Interviewer: How does a small helical binder grip a surface where acidic and basic side chains crowd around exposed hydrophobic ones? That is the problem posed by this DUF892 family protein from Pseudomonas urmiensis.

The target sequence is: MTKIPGNLNVKETTKFCLLAADRIAHTHNTFTKNIGKQTSDLQNLIDTLFNSTPSPQLDINTTLEAIKQLIPDTEDYCSSLASQAQCAAICTYYSAEYILKQDIKLAEYAIGKVLESIDIYGKHIDDLTKSELAWQNELAKIIKTRSLTLEEIRAINRHHSIPSAHPDL

The starting minibinder is: MSESEAVRERWVARFERMLDDAFENMDEEDQEAAREMLAALRAGDADAAERLRRELRPEALPPHETRSLIGAYRRFLEREQ

Folding the sequences together gives this model.
Amino acid sequence: MTKIPGNLNVKETTKFCLLAADRIAHTHNTFTKNIGKQTSDLQNLIDTLFNSTPSPQLDINTTLEAIKQLIPDTEDYCSSLASQAQCAAICTYYSAEYILKQDIKLAEYAIGKVLESIDIYGKHIDDLTKSELAWQNELAKIIKTRSLTLEEIRAINRHHSIPSAHPDL
Amino acid sequence: MSESEAVRERWVARFERMLDDAFENMDEEDQEAAREMLAALRAGDADAAERLRRELRPEALPPHETRSLIGAYRRFLEREQ
């Protein structure tokens, strides 16, 4: 059962979830490249969500629809990489839905997609799971202390990315 | 508990959570199919689970997520063999 560590407020929880999506977004980029589609579309939506303060000017429903269009249909693509790409898109979707609804279950669902991506990857699962849970605890502390800029946090966070499955698997 | 058993339990727990969240919105036929699907997953029979998933109406469960979970679980089971 995936729980959000610490006593994060809504804005901090939003960052926490989007940083989780950032740790697996590269699986979506790799997937789209392998099938000859536009890469970085999901990453761009994650960036948009990071840069939005809760604002009447951000149309979150338009963003939710754009993310939905990026969710791979695994009837069409039956690889582990496609399933990881789906985790990334759905993690982003739950994060955006959390911004709209502020229901903690959505944040928990988003975080759970990272652990699911590890299980899909299928190698070194125990080590990767322990490392991910440790990073989640450390990341919550980093966000809460507000000692680093978002750019600095994102740079460190990328070192904790979940590995991509080989596209032929 | 072995690593494979721990991973299998996490897959089953993901299905249980998804079904529990949706169960009260299902009619009796969908509820029975969902119970049978979970039993198939617990038994390690991803093919039976997929057949039962296809019996559920699309509004009962999110179809993209459900298909992804069963497919990934099938690949995990294949690697154990």
């Amino acid at each position: 059962m995936t729980k959000i560590p610490g006593n994060l407020n809504v804005k901090e929880t939003t960052k926490f979830c989007l940083l989780a999506a950032d740790r697996i977004a590269h699986t979506h980029n790799t997937f789209t490249k392998n099938i000859g589609k536009q890469t970085s579309d999901l990453q761009n939506l994650i960036d948009t969500l990071f840069n939005s303060t809760p604002s009447p000017q951000l149309d979150i429903n338009t963003t939710l629809e754009a993310i939905k269009q990026l969710i791979p249909d695994t009837e069409d693509y039956c690889s582990s990489l496609a399933s990881q790409a789906q985790c990334a898109a759905i993690c982003t979707y739950y994060s955006a839905e959390y911004i709209l609804k502020q229901d903690i279950k959505l944040a928990e669902y988003a975080i759970g997609k990272v652990l699911e991506s590890i299980d899909i990857y299928g190698k070194h699962i125990d080590d990767l799971t322990k490392s991910e849970l440790a990073w989640q605890n450390e990341l919550a502390k980093i966000i809460k202390t507000r000692s680093l800029t978002l750019e600095e946090i994102r740079a460190i966070n990328r070192h904790h990315s979940i590995p991509s499955a080989h596209p032929d698997l | 508990m072995s690593e494979s058993e721990a991973v299998r339990e996490r897959w089953v727990a993901r299905f249980e959570r998804m079904l529990d969240d949706a169960f009260e919105n299902m009619d009796e036929e969908d509820q029975e199919a969902a119970r049978e699907m979970l039993a198939a997953l617990r038994a390690g029979d991803a093919d039976a689970a997929e057949r039962l998933r296809r019996e559920l109406r699309p509004e009962a469960l999110p179809p993209h997520e459900t298909r992804s979970l069963i497919g990934a679980y099938r690949r995990f089971l294949e690697r154990e063999q």

Designer: It meets the target mainly through its first and fourth helices. All structures and outcomes here are model predictions, untested by experiment.

Interviewer: Is binding lost with the binder substitutions H64E and R67K together?

Designer: Yes, predicted binding declines sharply, with no reliable placement on the target. H64 lay against the target's D73, and R67 formed salt bridges with its D73 and E75. A glutamate there may be repelled, but this mutant cannot separate the substitutions.

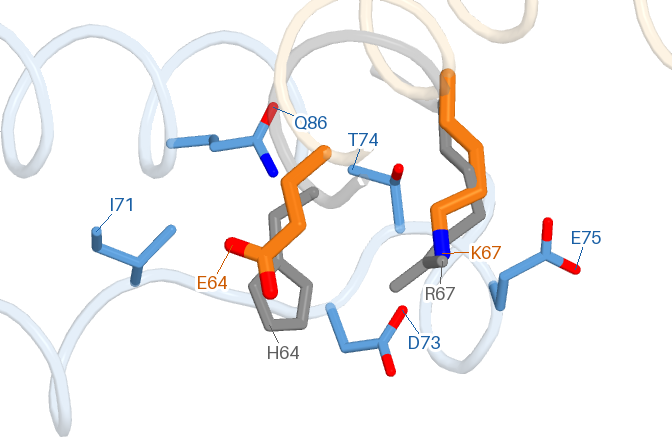
H64E and R67K near target D73, E75 and Q86, with old side chains gray, new ones orange and target residues blue. In every panel, a dashed line is a polar contact in that particular model; the description keeps to bonds found in a majority of the models.

Interviewer: Tell me whether E3D affects binding.

Designer: It doesn't appear to in the model. E3, on helix 1, hydrogen-bonded to the target backbone at I125 and D126. The shorter aspartate gives that up and sits near D126's like charge, so those bonds seem dispensable. E3 stays.

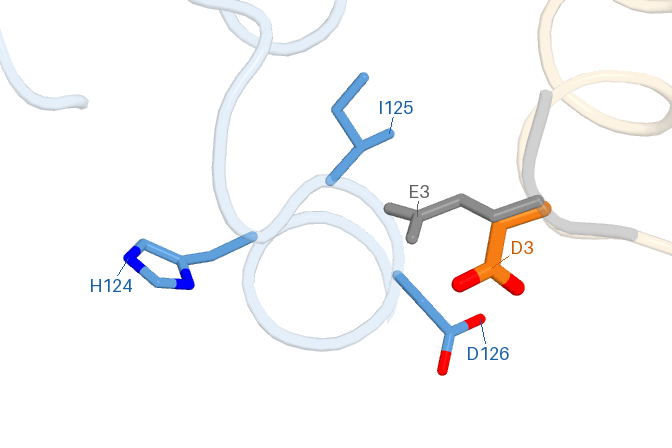
E3D beside target I125 and D126.

Interviewer: Is the interaction likely to be reinforced by R75L?

Designer: Yes, it is predicted to strengthen, and this mutant becomes the baseline. On helix 4, arginine hydrogen-bonded to the target's S80, S83 and C78 backbone, whereas leucine rests against S79. Nonpolar contact may be worth more here than bonds that compete with water.

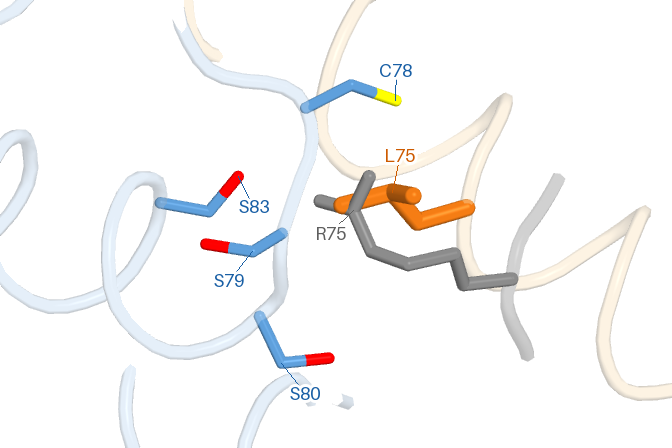
R75L among target C78, S79, S80 and S83.

Interviewer: Does binding suffer with R17L plus L69Y?

Designer: Yes, heavily: the prediction finds no dependable complex. R17 touched the target's M1, and L69 only grazed its K113 and E116. Tyrosine might crowd the interface, though either substitution could contribute.

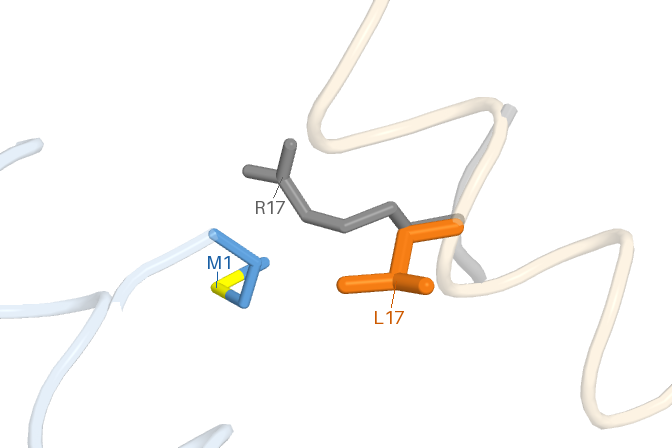
R17L near target M1.

Interviewer: Do R14I and E50Q together affect binding?

Designer: They seem to: modelled binding weakens greatly, and the binder's position becomes uncertain. R14 lay along the target's E116 and paired with its D119, while E50 had no lasting contact. Losing that salt bridge is the likelier cause, though unproven.

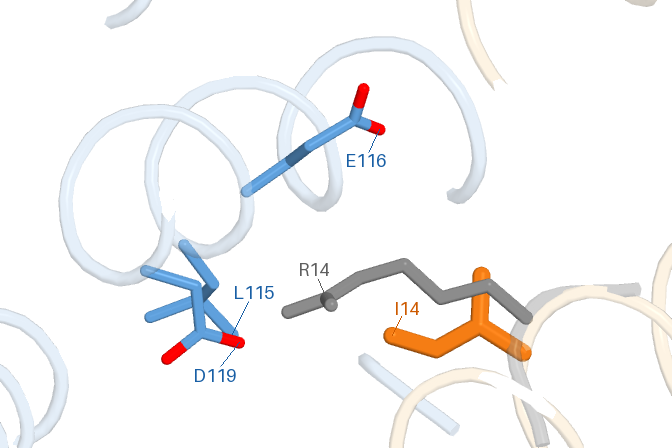
R14I, overlaid on the earlier pose, near target L115, E116 and D119.

Interviewer: Would R17Y with E50D reinforce the interaction?

Designer: No, it is likely undermined. Tyrosine keeps the target's M1, reaches K105, E108 and Y109, and hydrogen-bonds to E108, while D50 stays out of contact. However, the binder's D21 loses its hydrogen bond to Y109. Broader contact need not mean a better design.

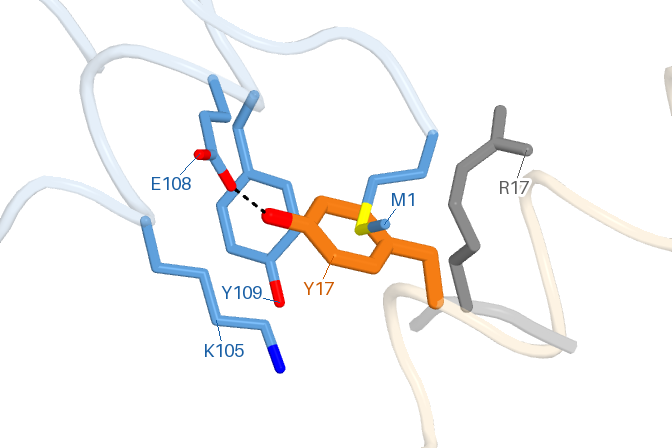
R17Y with target M1, K105, E108 and Y109.

Interviewer: Is binding lost with L75S?

Designer: Yes, predicted binding falls steeply, leaving no trustworthy arrangement. Serine is small and polar, and probably cannot replace leucine's contact with the target's S79.

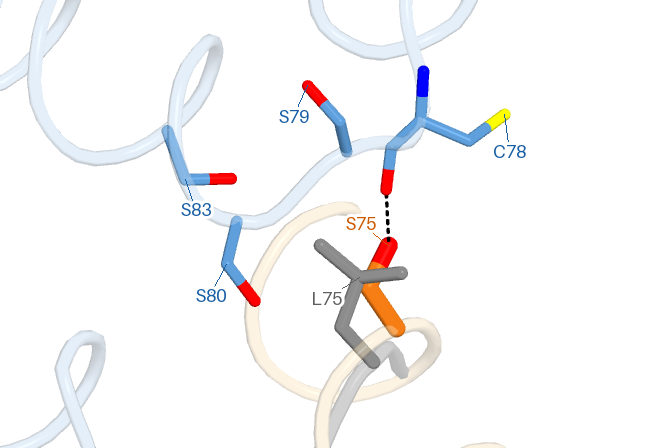
L75S near target C78, S79, S80 and S83.

Interviewer: Tell me whether L75I changes binding.

Designer: It doesn't appear to in the prediction. Isoleucine touches the target's C78 as well as S79, and its similar size and hydrophobicity presumably serve equally well. The baseline keeps leucine.

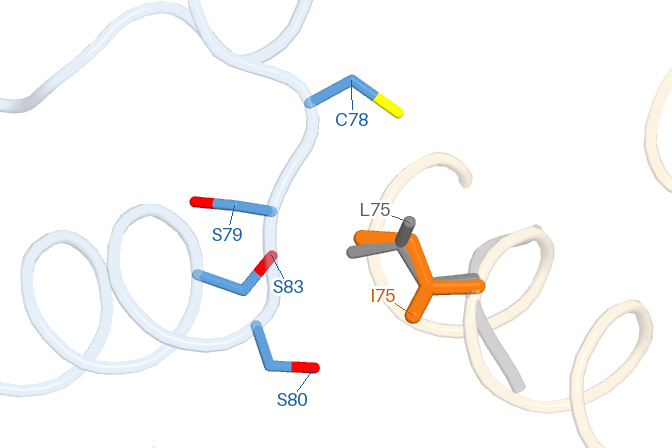
L75I beside target C78 and S79.

Interviewer: Is the interaction likely to be reinforced by R17L alone?

Designer: No, it is predicted to weaken. Position 17 trades the target's M1 for Y109 and loses its positive charge, which may matter near the target's E108. The drop is milder than with L69Y included, suggesting that tyrosine added harm of its own.

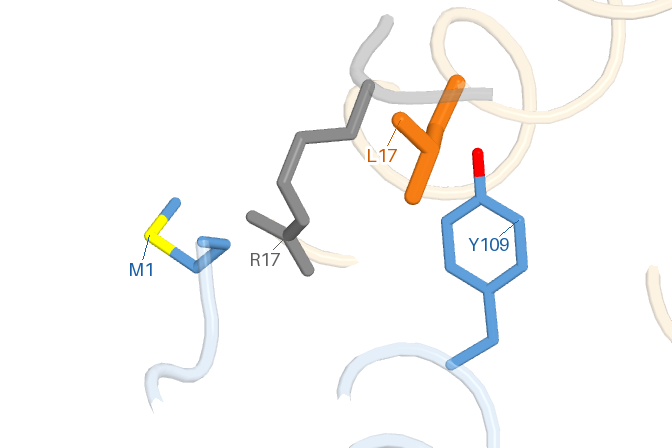
R17L with target M1 and Y109.

Interviewer: Does H64E by itself cost binding?

Designer: Yes, a great deal in the model, which can no longer place the binder reliably. In this baseline, histidine leans on the target's K68. Glutamate removes the ring and brings negative charge near the target's D73, either of which could explain the loss.

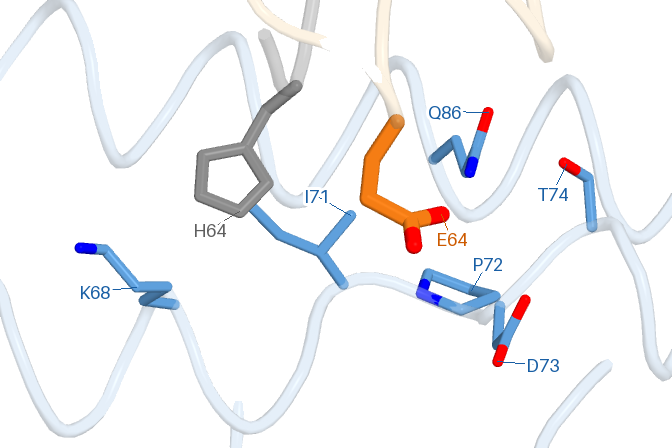
H64E near target K68, I71, D73 and Q86.

Interviewer: Does E65D affect how the binder binds?

Designer: It seems to: predicted binding improves greatly, giving a new baseline. Aspartate keeps glutamate's hydrogen bond to the target's Y94 and salt bridge with K113, and now also nestles against I90 and K113. Elsewhere, the binder's R67 gains a salt bridge with E75, and its S68 contacts Q86. The shorter side chain may let helix 4 sit more snugly, although the target's like-charged E116 remains close.

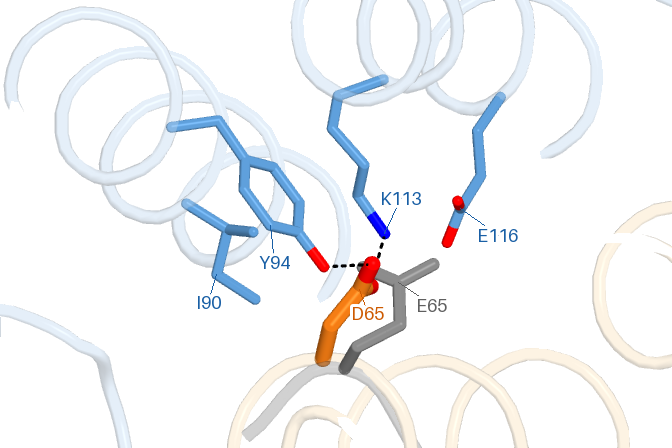
E65D among target I90, Y94, K113 and E116.

Interviewer: Is R17I likely to strengthen the interaction?

Designer: No, it likely undermines it. Here arginine touches the target's M1 and Y109 and forms a salt bridge with E108. Isoleucine retains only M1. The binder's D21 gains a salt bridge with K105, apparently too little to compensate.

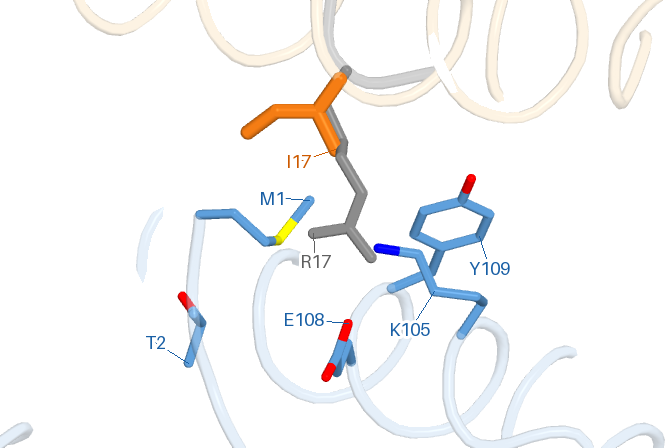
R17I near target M1, K105, E108 and Y109.

Interviewer: Is binding lost with A72Q and R79L?

Designer: Yes, computed binding drops severely, with no convincing complex. A72 sat against the target's I120, where glutamine may not fit. R79 hydrogen-bonded to the target's S80 and L169 backbone, which leucine's side chain cannot do. Either could be responsible.

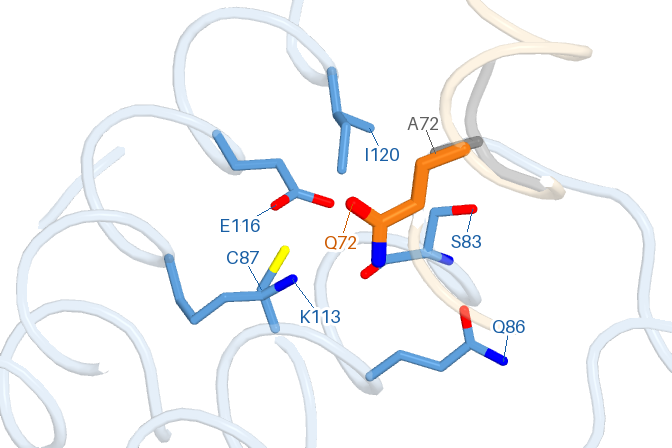
A72Q, overlaid on the earlier pose, near target Q86, E116 and I120.

Interviewer: Tell me whether R10L with R17E affects binding.

Designer: It seems to: predicted binding is far weaker, and no placement is dependable. The arginines formed salt bridges with the target's D119 and E108, respectively. Neither replacement can do that, and E17 may repel E108, but their shares are unknown.

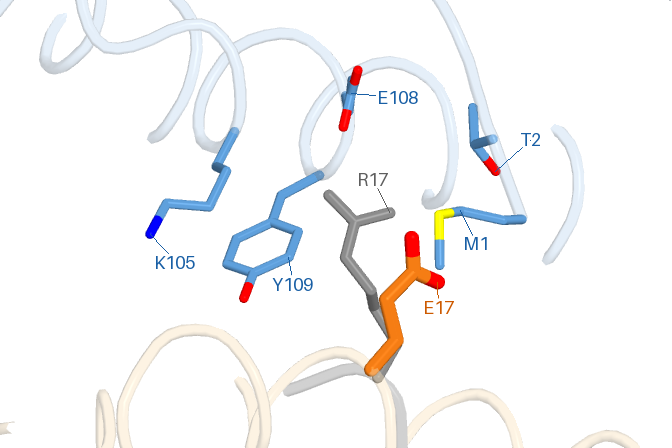
R17E, overlaid on the earlier pose, near target M1, E108 and Y109.

Interviewer: Would R67K alone reinforce the interaction?

Designer: No, it is likely left as is. Lysine preserves the salt bridges with the target's D73 and E75, suggesting that either positive side chain will do. Arginine stays.

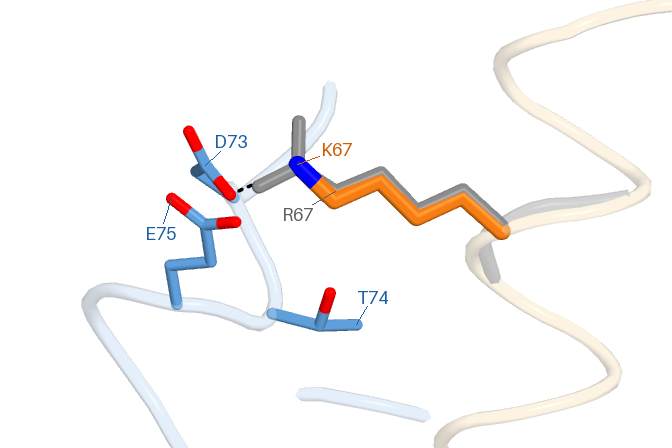
R67K beside target D73, T74 and E75.

Interviewer: Does binding decline with L75F?

Designer: Yes, in the model it does, and the binder docks differently. Leucine lay against the target's C78 and S79, whereas phenylalanine meets I71, I90, Y93 and Y94. The ring may fit poorly at the original spot and prefer this other patch.

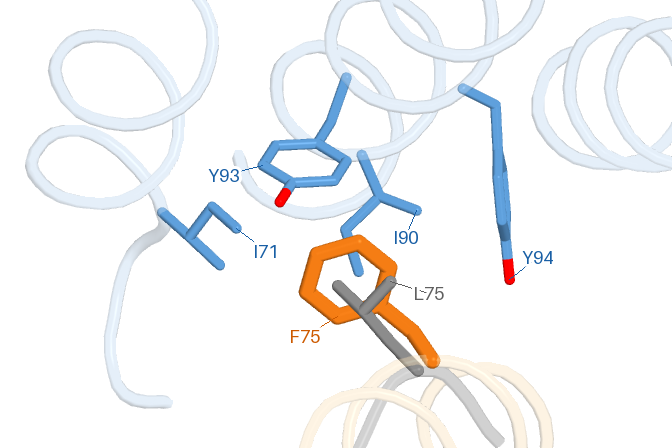
L75F, with the old binder overlaid on the new pose, near target I71, I90, Y93 and Y94.

Interviewer: Do A39V and L69I together affect binding?

Designer: They seem to: predicted binding improves, and both enter the baseline. Position 39, on helix 2, has no persistent target contact either way. L69 rested on the target's E116, while isoleucine only brushes K113 and E116. These contacts don't explain the gain, and neither substitution can be credited alone.

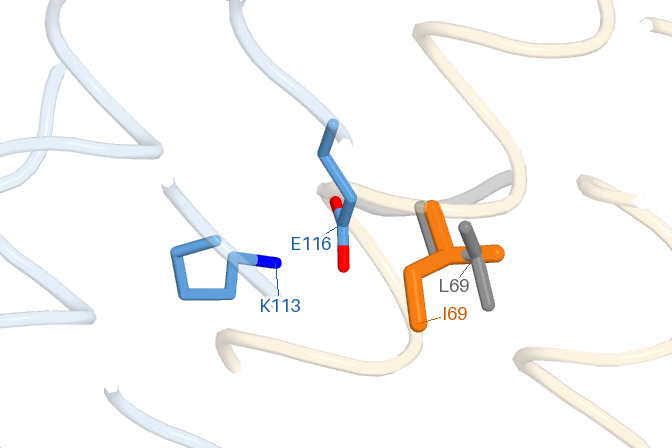
L69I near target K113 and E116.

Interviewer: Is R67K likely to reinforce the interaction on this baseline?

Designer: No, the prediction is again about the same. Lysine keeps the pairing with the target's D73 and E75 and also lies against E75, with no evident benefit. R67 is retained.

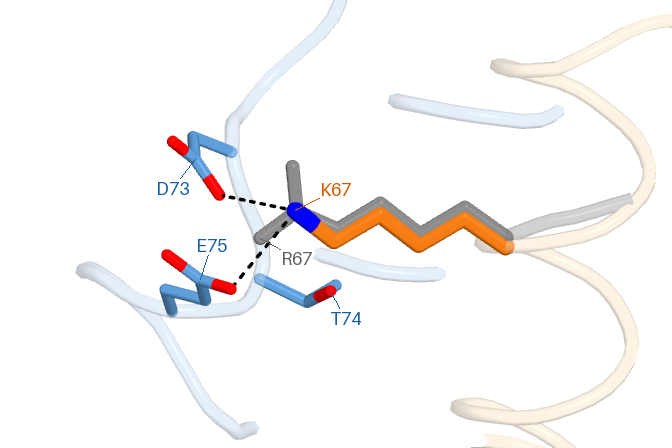
R67K with target D73, T74 and E75.

Interviewer: Which design is best overall?

Designer: The one carrying A39V, E65D, L69I and R75L. It is predicted to bind far better than the start, with a confidently modelled interface.

Its sequence is: MSESEAVRERWVARFERMLDDAFENMDEEDQEAAREMLVALRAGDADAAERLRRELRPEALPPHDTRSIIGAYRLFLEREQ

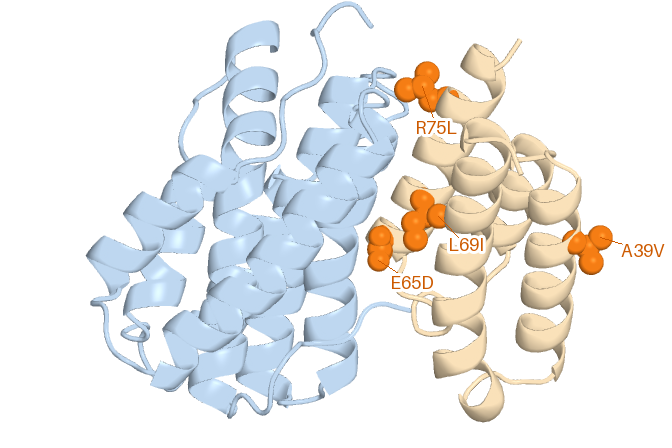
The final complex, with the target pale blue, the binder pale orange and the substituted side chains as orange spheres.

Interviewer: What does this target want from a binder?

Designer: On helix 4, the predictions favor a short acid at 65, facing the target's Y94 and K113, and a medium aliphatic side chain at 75, against S79. They favor keeping histidine at 64 and arginine or lysine at 67, opposite the target's D73 and E75.

On helix 1, they favor arginine at 17, near the target's E108 and Y109. The binder's R10 and R14 pair with D119 and look worth keeping, as do A72 and R79 on helix 4, though those changed only in double mutants. The binder's W11, against I120, and S68, bonded to Q86, also carry the interface but remain untested.

The predictions discourage glutamate at 64, leucine or isoleucine at 17, serine or phenylalanine at 75, and probably tyrosine at 69.